Scientist: The target is an SHSP domain-containing protein from Quercus.

Target sequence: MAMENVRRRGIGGRAPSRNHIVEEFVPYSGWTEDVNGRYLLIDLPGFKKEDIKLSIDGSGNMTATGQRQVNEDKMVYFDQSFKLPEKSDADKISGRFEGEILYVTVPKQAVKENVSD

Starting minibinder: PANIVKIAEYERYVDGKLRPIVEVEADGYPLELIFYRYYARVIYRKGPTVVDIFAPLPENPTEEELRRALDRAVRWLNKHLAVLQ

The two are predicted to dock like this:
């Protein structure tokens, strides 16, 4: 089922934190593409799988968010939105997290359109 | 720190707007930078491989800010390129 949980940017909308320091991390990310799909890699040093959420809305936007506690006073978060490439099959988007990298596979829509042309 | 050599600087239309383009070679990687307001796309091309890196940058970045972004892009490529092939 398509993910409907669109994350608000930053930490808004969650229970109050006791942190005196809230730091935004803006990760480097990279797209690549082959005949089967598009692949997004997001470098998330210091994050764990349970810190991370990936959601897709009905408008073709994909949002990756996460937060982690550094110590009693400091929390670090990220909130990145990605517009899905044209002809992406949003229902089949998958992700895995390994080695502090979020790997997102965005398959291309089936090419049934070629039969119609 | 990466060894960066500027190759070219010009403008072209990208996404319907005329955008500054800088081409460099950074530690042997041929990179095309396309400047947006608060980031650059750093594009690596070699053979069939195309990688499009999102590199945060402030508006009107200084030379030092640009150098740091390129250093990070090179480190990112060093770390991930084998996985992207």
């Amino acid at each position: 089922m398509a993910m409907e949980n669109v994350r608000r940017r930053g930490i808004g909308g969650r229970a109050p934190s006791r942190n005196h320091i809230v730091e935004e991390f803006v990760p480097y990310s990279g797209w690549t593409e082959d005949v089967n799909g598009r692949y997004l890699l997001i470098d998330l040093p210091g994050f764990k799988k349970e810190d991370i959420k990936l959601s897709i809305d009905g408008s073709g936007n994909m949002t990756a968010t996460g937060q982690r506690q550094v110590n009693e006073d400091k929390m670090v978060y990220f909130d990145q939105s990605f517009k899905l490439p044209e002809k992406s099959d949003a229902d089949k988007i998958s992700g895995r997290f390994e080695g502090e990298i979020l790997y997102v596979t965005v398959p291309k829509q089936a090419v049934k359109e070629n039969v119609s042309d | 720190p990466a060894n960066i050599v500027k190759i070219a600087e010009y403008e072209r239309y990208v996404d319907g707007k005329l955008r500054p383009i800088v081409e460099v070679e950074a530690d042997g990687y041929p990179l095309e930078l396309i400047f947006y307001r608060y980031y650059a796309r750093v594009i690596y091309r070699k053979g069939p491989t195309v990688v499009d890196i999102f590199a945060p940058l402030p508006e009107n970045p200084t030379e030092e800010e640009l150098r740091r972004a390129l250093d990070r892009a090179v480190r990112w490529l060093n770390k991930h390129l084998a996985v992207l092939q």

Every structure and binding outcome here is computed, not measured.

Do V50→L and A55→T together make this binder stickier?

Colleague: No, it is predicted to be far less sticky. Both sit on the binder's fifth strand, where V50 makes a backbone hydrogen bond to target T32 and A55 rests against target Y28. The new design has no reliable docking position, and neither swap can be singled out.

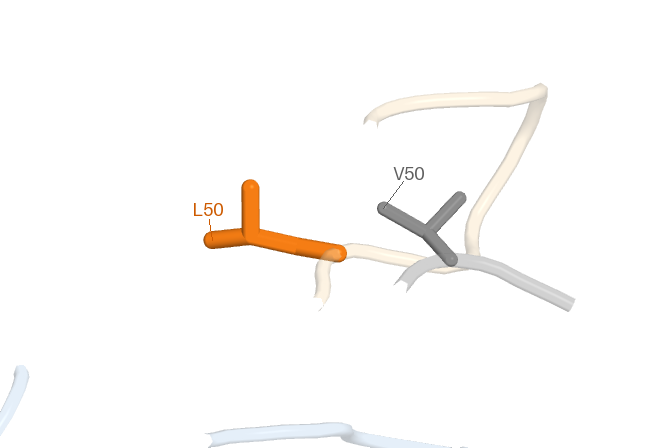
V50→L, with no target residue near enough to draw; close-ups show old side chains in gray, new ones in orange and target residues in blue. Each close-up shows one of several predicted models, with close polar atoms joined by dashes; the description keeps to bonds found in a majority of the models.

Scientist: Does A55→V alone hurt binding?

Colleague: Yes, predicted binding falls sharply, again without a dependable pose. Valine, like threonine, branches close to the backbone, so the space beside target Y28 may only suit something as small as alanine.

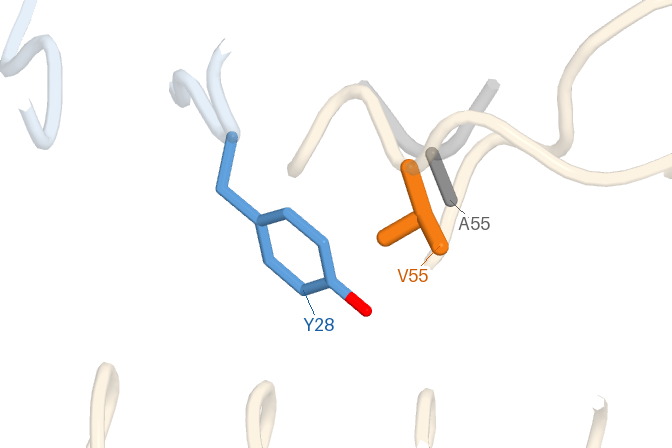
A55→V beside target Y28.

Scientist: Assess whether D52→V damages binding.

Colleague: It does; predicted binding suffers badly. Binder D52 pairs backbone to backbone with target W31, whereas the valine design finds no clear fit. Valine could make that bond too, so losing a polar side chain may be the problem.

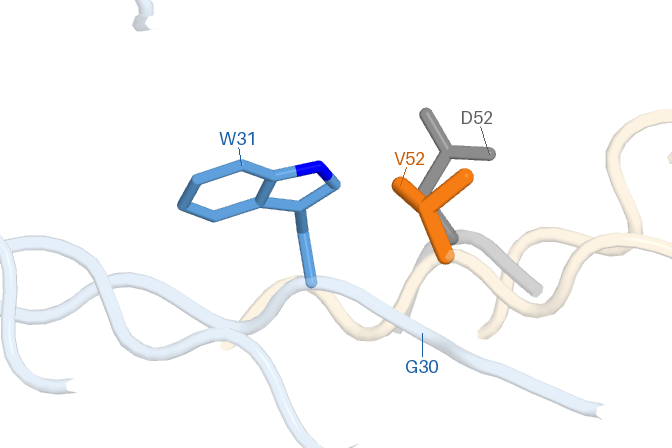
D52→V near target G30 and W31.

Scientist: How would you tag V50→L with F54→Y: better, worse or tie?

Colleague: Worse, by prediction. These strand positions keep their backbone bonds to target T32 and S29, respectively, but tyrosine loses phenylalanine's packing against target V26. Its hydroxyl may suit that greasy contact poorly, though the leucine could also contribute.

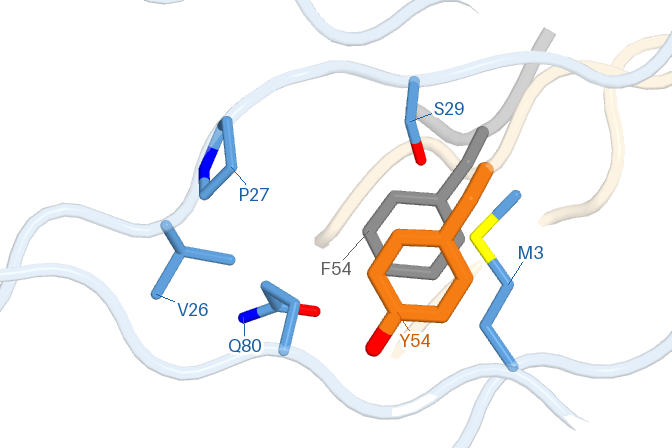
F54→Y with target M3, V26, P27, S29 and Q80.

Scientist: Is the D52→E design a stronger binder?

Colleague: Yes, it is predicted to be stronger, and it becomes the incumbent, the best design so far. Glutamate preserves the charge and the backbone pairing with target W31, and also packs against that tryptophan. Its extra reach plausibly helps, even though binder W76 loses contact with target Y28.

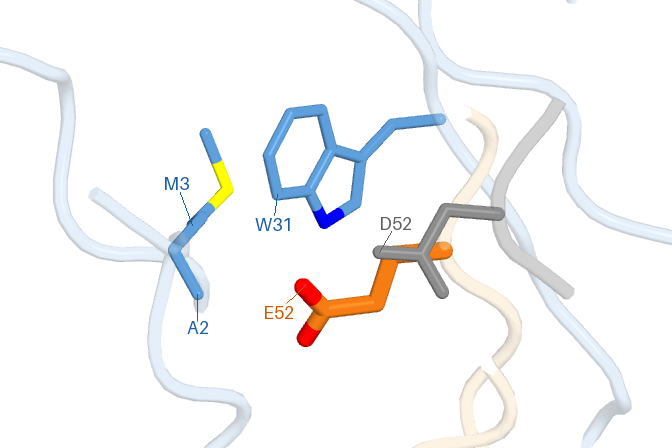
D52→E with target A2, M3 and W31.

Scientist: Does P56→L do anything to binding?

Colleague: Yes, it greatly weakens predicted binding. Binder P56, on the same strand, nestles against target V26 and Y28; with leucine, the complex becomes uncertain. Proline's compact, rigid ring may provide a shape that leucine cannot.

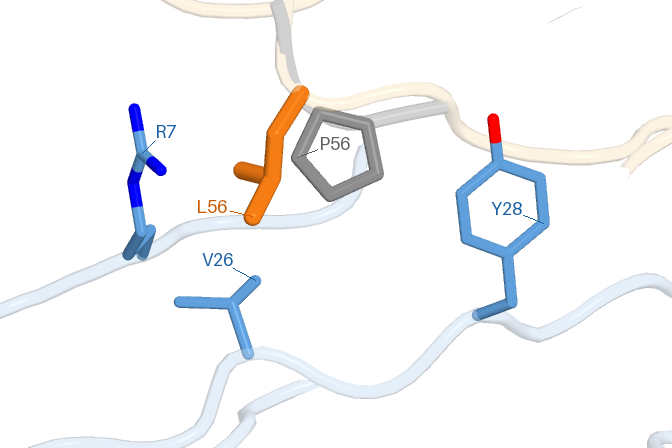
P56→L laid onto the earlier design's pose, with target R7, V26 and Y28.

Scientist: Does F54→H make the binder stickier?

Colleague: No, far less sticky in the prediction, with no trustworthy pose. Phenylalanine covers target V26 while its backbone pairs with target S29. Histidine is more polar, as is tyrosine, which suggests this spot prefers a purely hydrophobic ring.

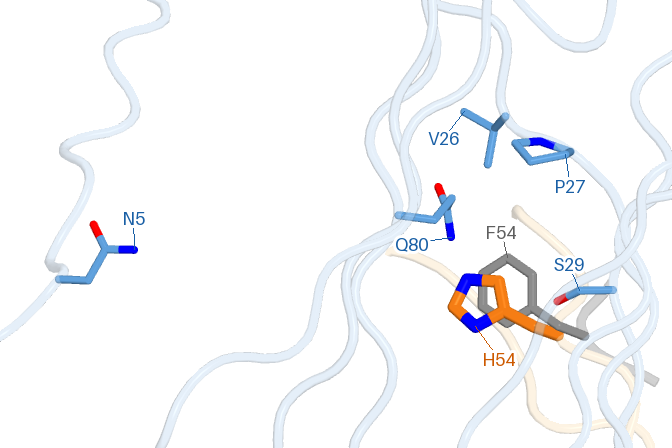
F54→H with target N5, V26, P27, S29 and Q80.

Scientist: Does combining Y38→H with F54→Y hurt?

Colleague: Yes, it is expected to hurt binding. Binder position 38 lies in a loop with no lasting target contact either way. Y54 again keeps the bond to target S29 but loses target V26. Binder W76 regains target Y28, and binder K79 and H80 make a salt bridge and packing contact, respectively, with target D43, yet these don't compensate. Suspicion falls on Y54, although it never appears alone.

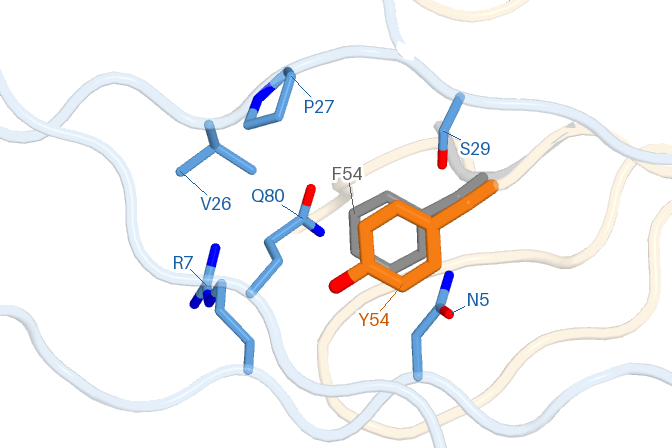
F54→Y with target N5, R7, V26, P27, S29 and Q80.

Scientist: Assess whether A73→F with H80→N damages binding.

Colleague: It does, severely, according to the prediction, and no convincing complex forms. Both lie on the binder's first helix. A73 grazes target Y28, while H80 packs against target L41 and I101 and hydrogen-bonds to target D43. Phenylalanine might crowd the interface, or asparagine might cover those hydrophobic residues poorly.

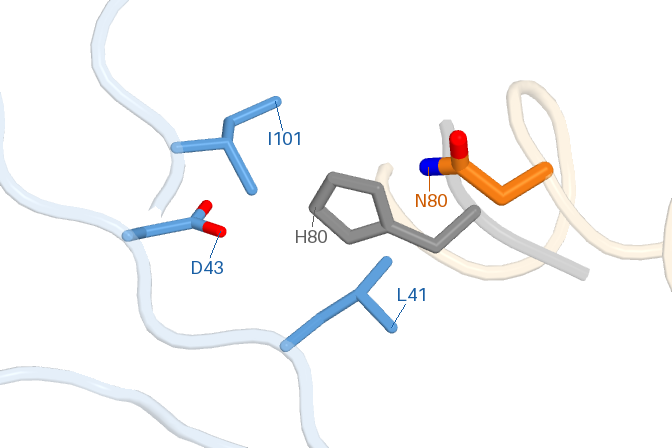
H80→N laid onto the earlier design's pose, with target L41, D43 and I101.

Scientist: Better, worse or tie for A69→L with H80→R?

Colleague: Much worse in the prediction, with the docking unresolved. A69, also on the helix, has a backbone hydrogen bond to target Y28. Leucine adds bulk there, and arginine brings a charge toward target L41 and I101. Either could be responsible.

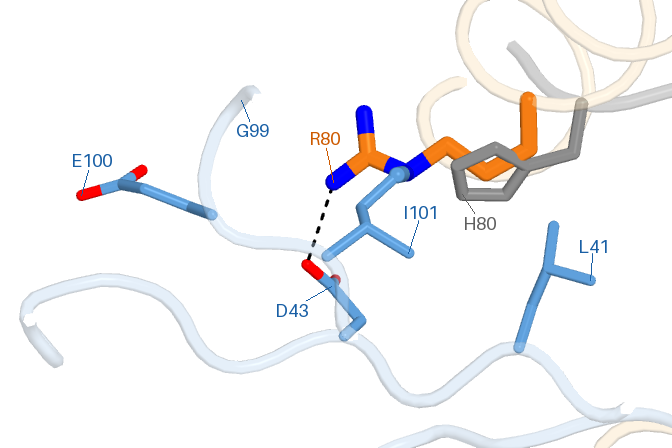
H80→R with target L41, D43, G99, E100 and I101.

Scientist: Is the K79→H design a stronger binder?

Colleague: No, it is predicted to be far weaker, without a settled pose. This helix lysine only brushes target D43 and I101, so its contacts hardly explain the drop. Its positive charge near the aspartate might matter.

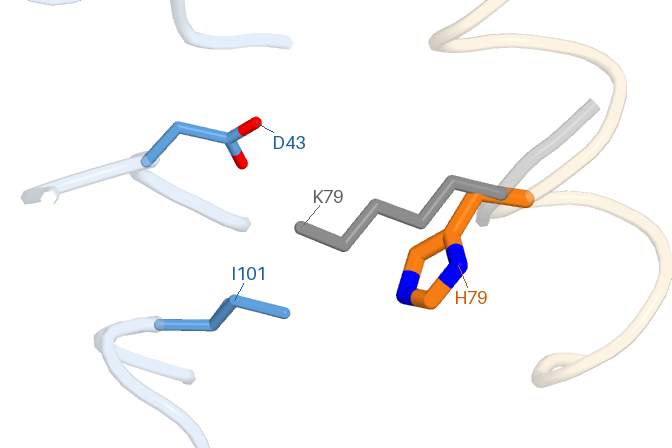
K79→H laid onto the earlier design's pose, with target D43 and I101.

Scientist: Do V51→I and W76→L together do anything to binding?

Colleague: Yes, they greatly strengthen predicted binding, giving a new incumbent. On the strand, I51 packs against target T32, which valine only skims. On the helix, W76 contacts target S29, G30 and L41; leucine trades G30 for Y28.

Binder H80 now packs on target G30 and hydrogen-bonds to its backbone, and binder P56 reaches target P27. Meanwhile, binder E52 stops packing on target W31, and binder I53 and A69 lose their packing and hydrogen bond with target Y28. A smaller residue at 76 may let the helix seat better, but the swaps share the credit.

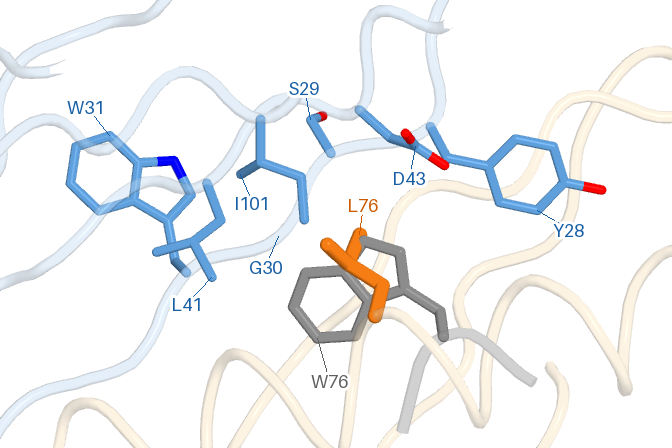
W76→L with target Y28, S29, G30, W31, L41, D43 and I101.

Scientist: Does H80→V make it stickier?

Colleague: No, about equally sticky by prediction, so the incumbent stays. Valine retains packing with target G30, T32 and L41, but gives up target W31 and the hydrogen bond to G30. Binder I51 also loses target T32. Histidine's hydrogen bond therefore looks dispensable.

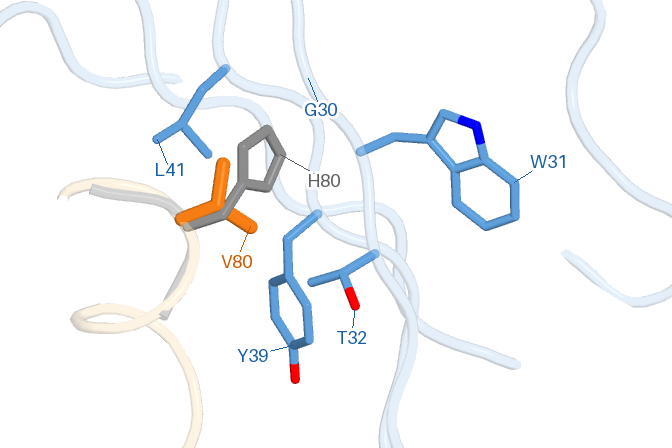
H80→V with target G30, W31, T32, Y39 and L41.

Scientist: Does E52→T hurt binding?

Colleague: No, predicted binding is essentially unchanged, and glutamate stays. The backbone pairing with target W31 survives, though binder H80 slips off target T32. Threonine is branched like valine but polar, so polarity may matter more here than shape or charge, although the surrounding design differs.

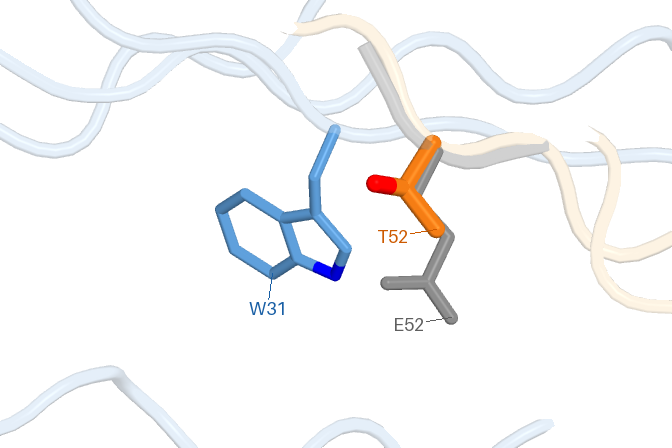
E52→T beside target W31.

Scientist: Assess whether R72→W damages binding.

Colleague: It does; predicted binding suffers greatly. This helix arginine lies against target Y28 and forms a salt bridge with target D43. Tryptophan touches both, plus target S29 and L41, but cannot make the bridge. The binder shifts, its V50 loses the bond to target T32, and its L76 leaves target Y28 and S29. The bulky ring appears to displace useful contacts.

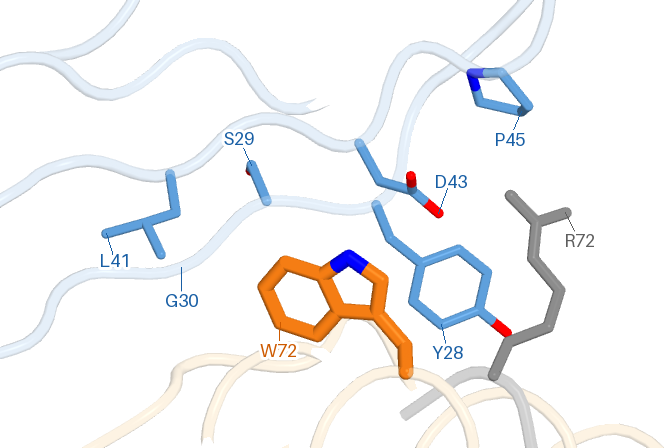
R72→W with target Y28, S29, G30, L41, D43 and P45.

Scientist: How would you tag E52→D with H80→L?

Colleague: Better, by prediction, and it becomes the incumbent. The restored aspartate keeps the backbone pairing with target W31. Leucine drops histidine's hydrogen bond but keeps its packing on target G30, W31, T32 and L41. It may fill that patch better than the shorter valine, though its effect isn't separable from the aspartate's.

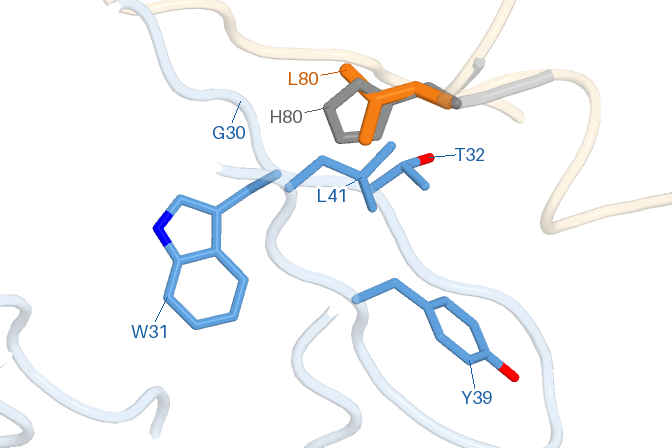
H80→L with target G30, W31, T32, Y39 and L41.

Scientist: Is the A69→T design a stronger binder?

Colleague: No, it is predicted to bind about as well, so alanine remains. Threonine turns a glancing contact with target Y28 into packing and a hydrogen bond. Those added contacts bring no clear benefit.

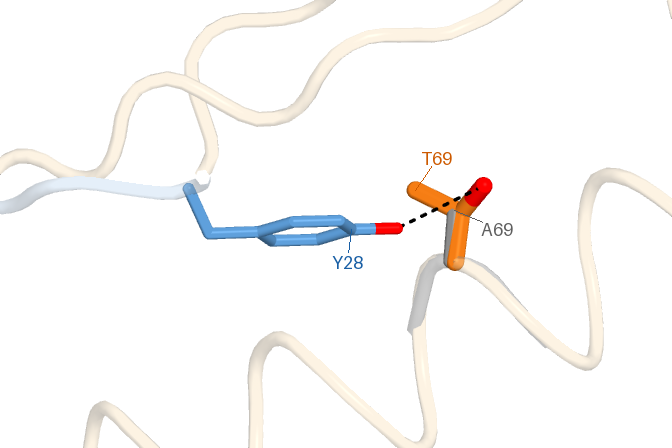
A69→T beside target Y28.

Scientist: Do I51→F and I53→T do anything to binding?

Colleague: Yes, they weaken predicted binding. Both strand isoleucines contact the target only lightly in the incumbent. F51 packs on target G30, W31 and L41, and T53 on target G30. Binder A69 gains packing on target Y28, and binder R75 gains a salt bridge to target D43 and a hydrogen bond to target G99's backbone. However, binder L76 loses target L41, and binder L80 loses target G30 and W31. The strand may be competing with the helix for the same surface.

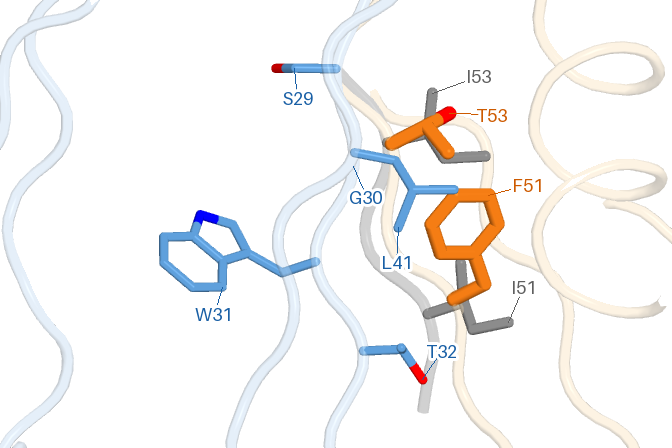
I51→F and I53→T with target S29, G30, W31, T32 and L41.

Scientist: Which design is best overall?

Colleague: The one carrying V51→I, W76→L and H80→L, with D52 as it began. It is predicted to bind far better than the start, with a confidently modelled interface.

Final sequence: PANIVKIAEYERYVDGKLRPIVEVEADGYPLELIFYRYYARVIYRKGPTVIDIFAPLPENPTEEELRRALDRAVRLLNKLLAVLQ

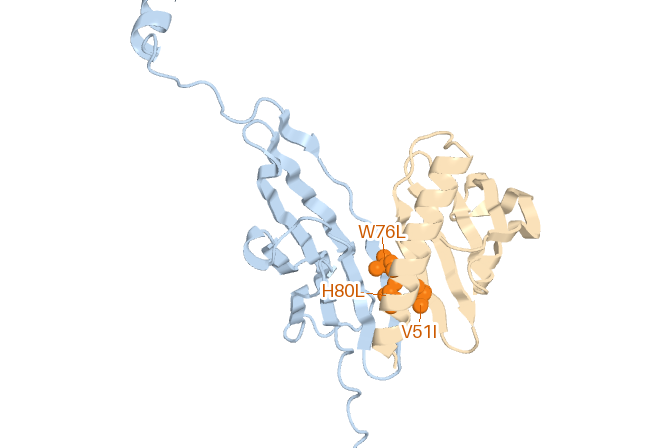
The final complex, with the target in pale blue, the binder in pale orange and side chains that differ from the start as orange spheres.

Scientist: What does this target want from a binder?

Colleague: The predictions favor a strand paired with the target's strand, with a helix packed alongside. Binder V50, D52 and F54 supply backbone bonds to target T32, W31 and S29. Position 52 does best with a polar side chain, while hydrophobic F54, small A55 and rigid P56 cover the target's V26 to Y28 stretch.

On the helix, they favor R72 bridging to target D43, K79 against target I101, and leucines at 76 and 80 around target L41, alongside I51 on the strand. Binder V83 and L84 extend that hydrophobic face toward target Y39, though neither is varied here.

They disfavor polar rings at 54, larger side chains at 55 and 56, valine at 52, histidine at 79, and added bulk at 72 or possibly 51 that gains contacts at the expense of the helix leucines.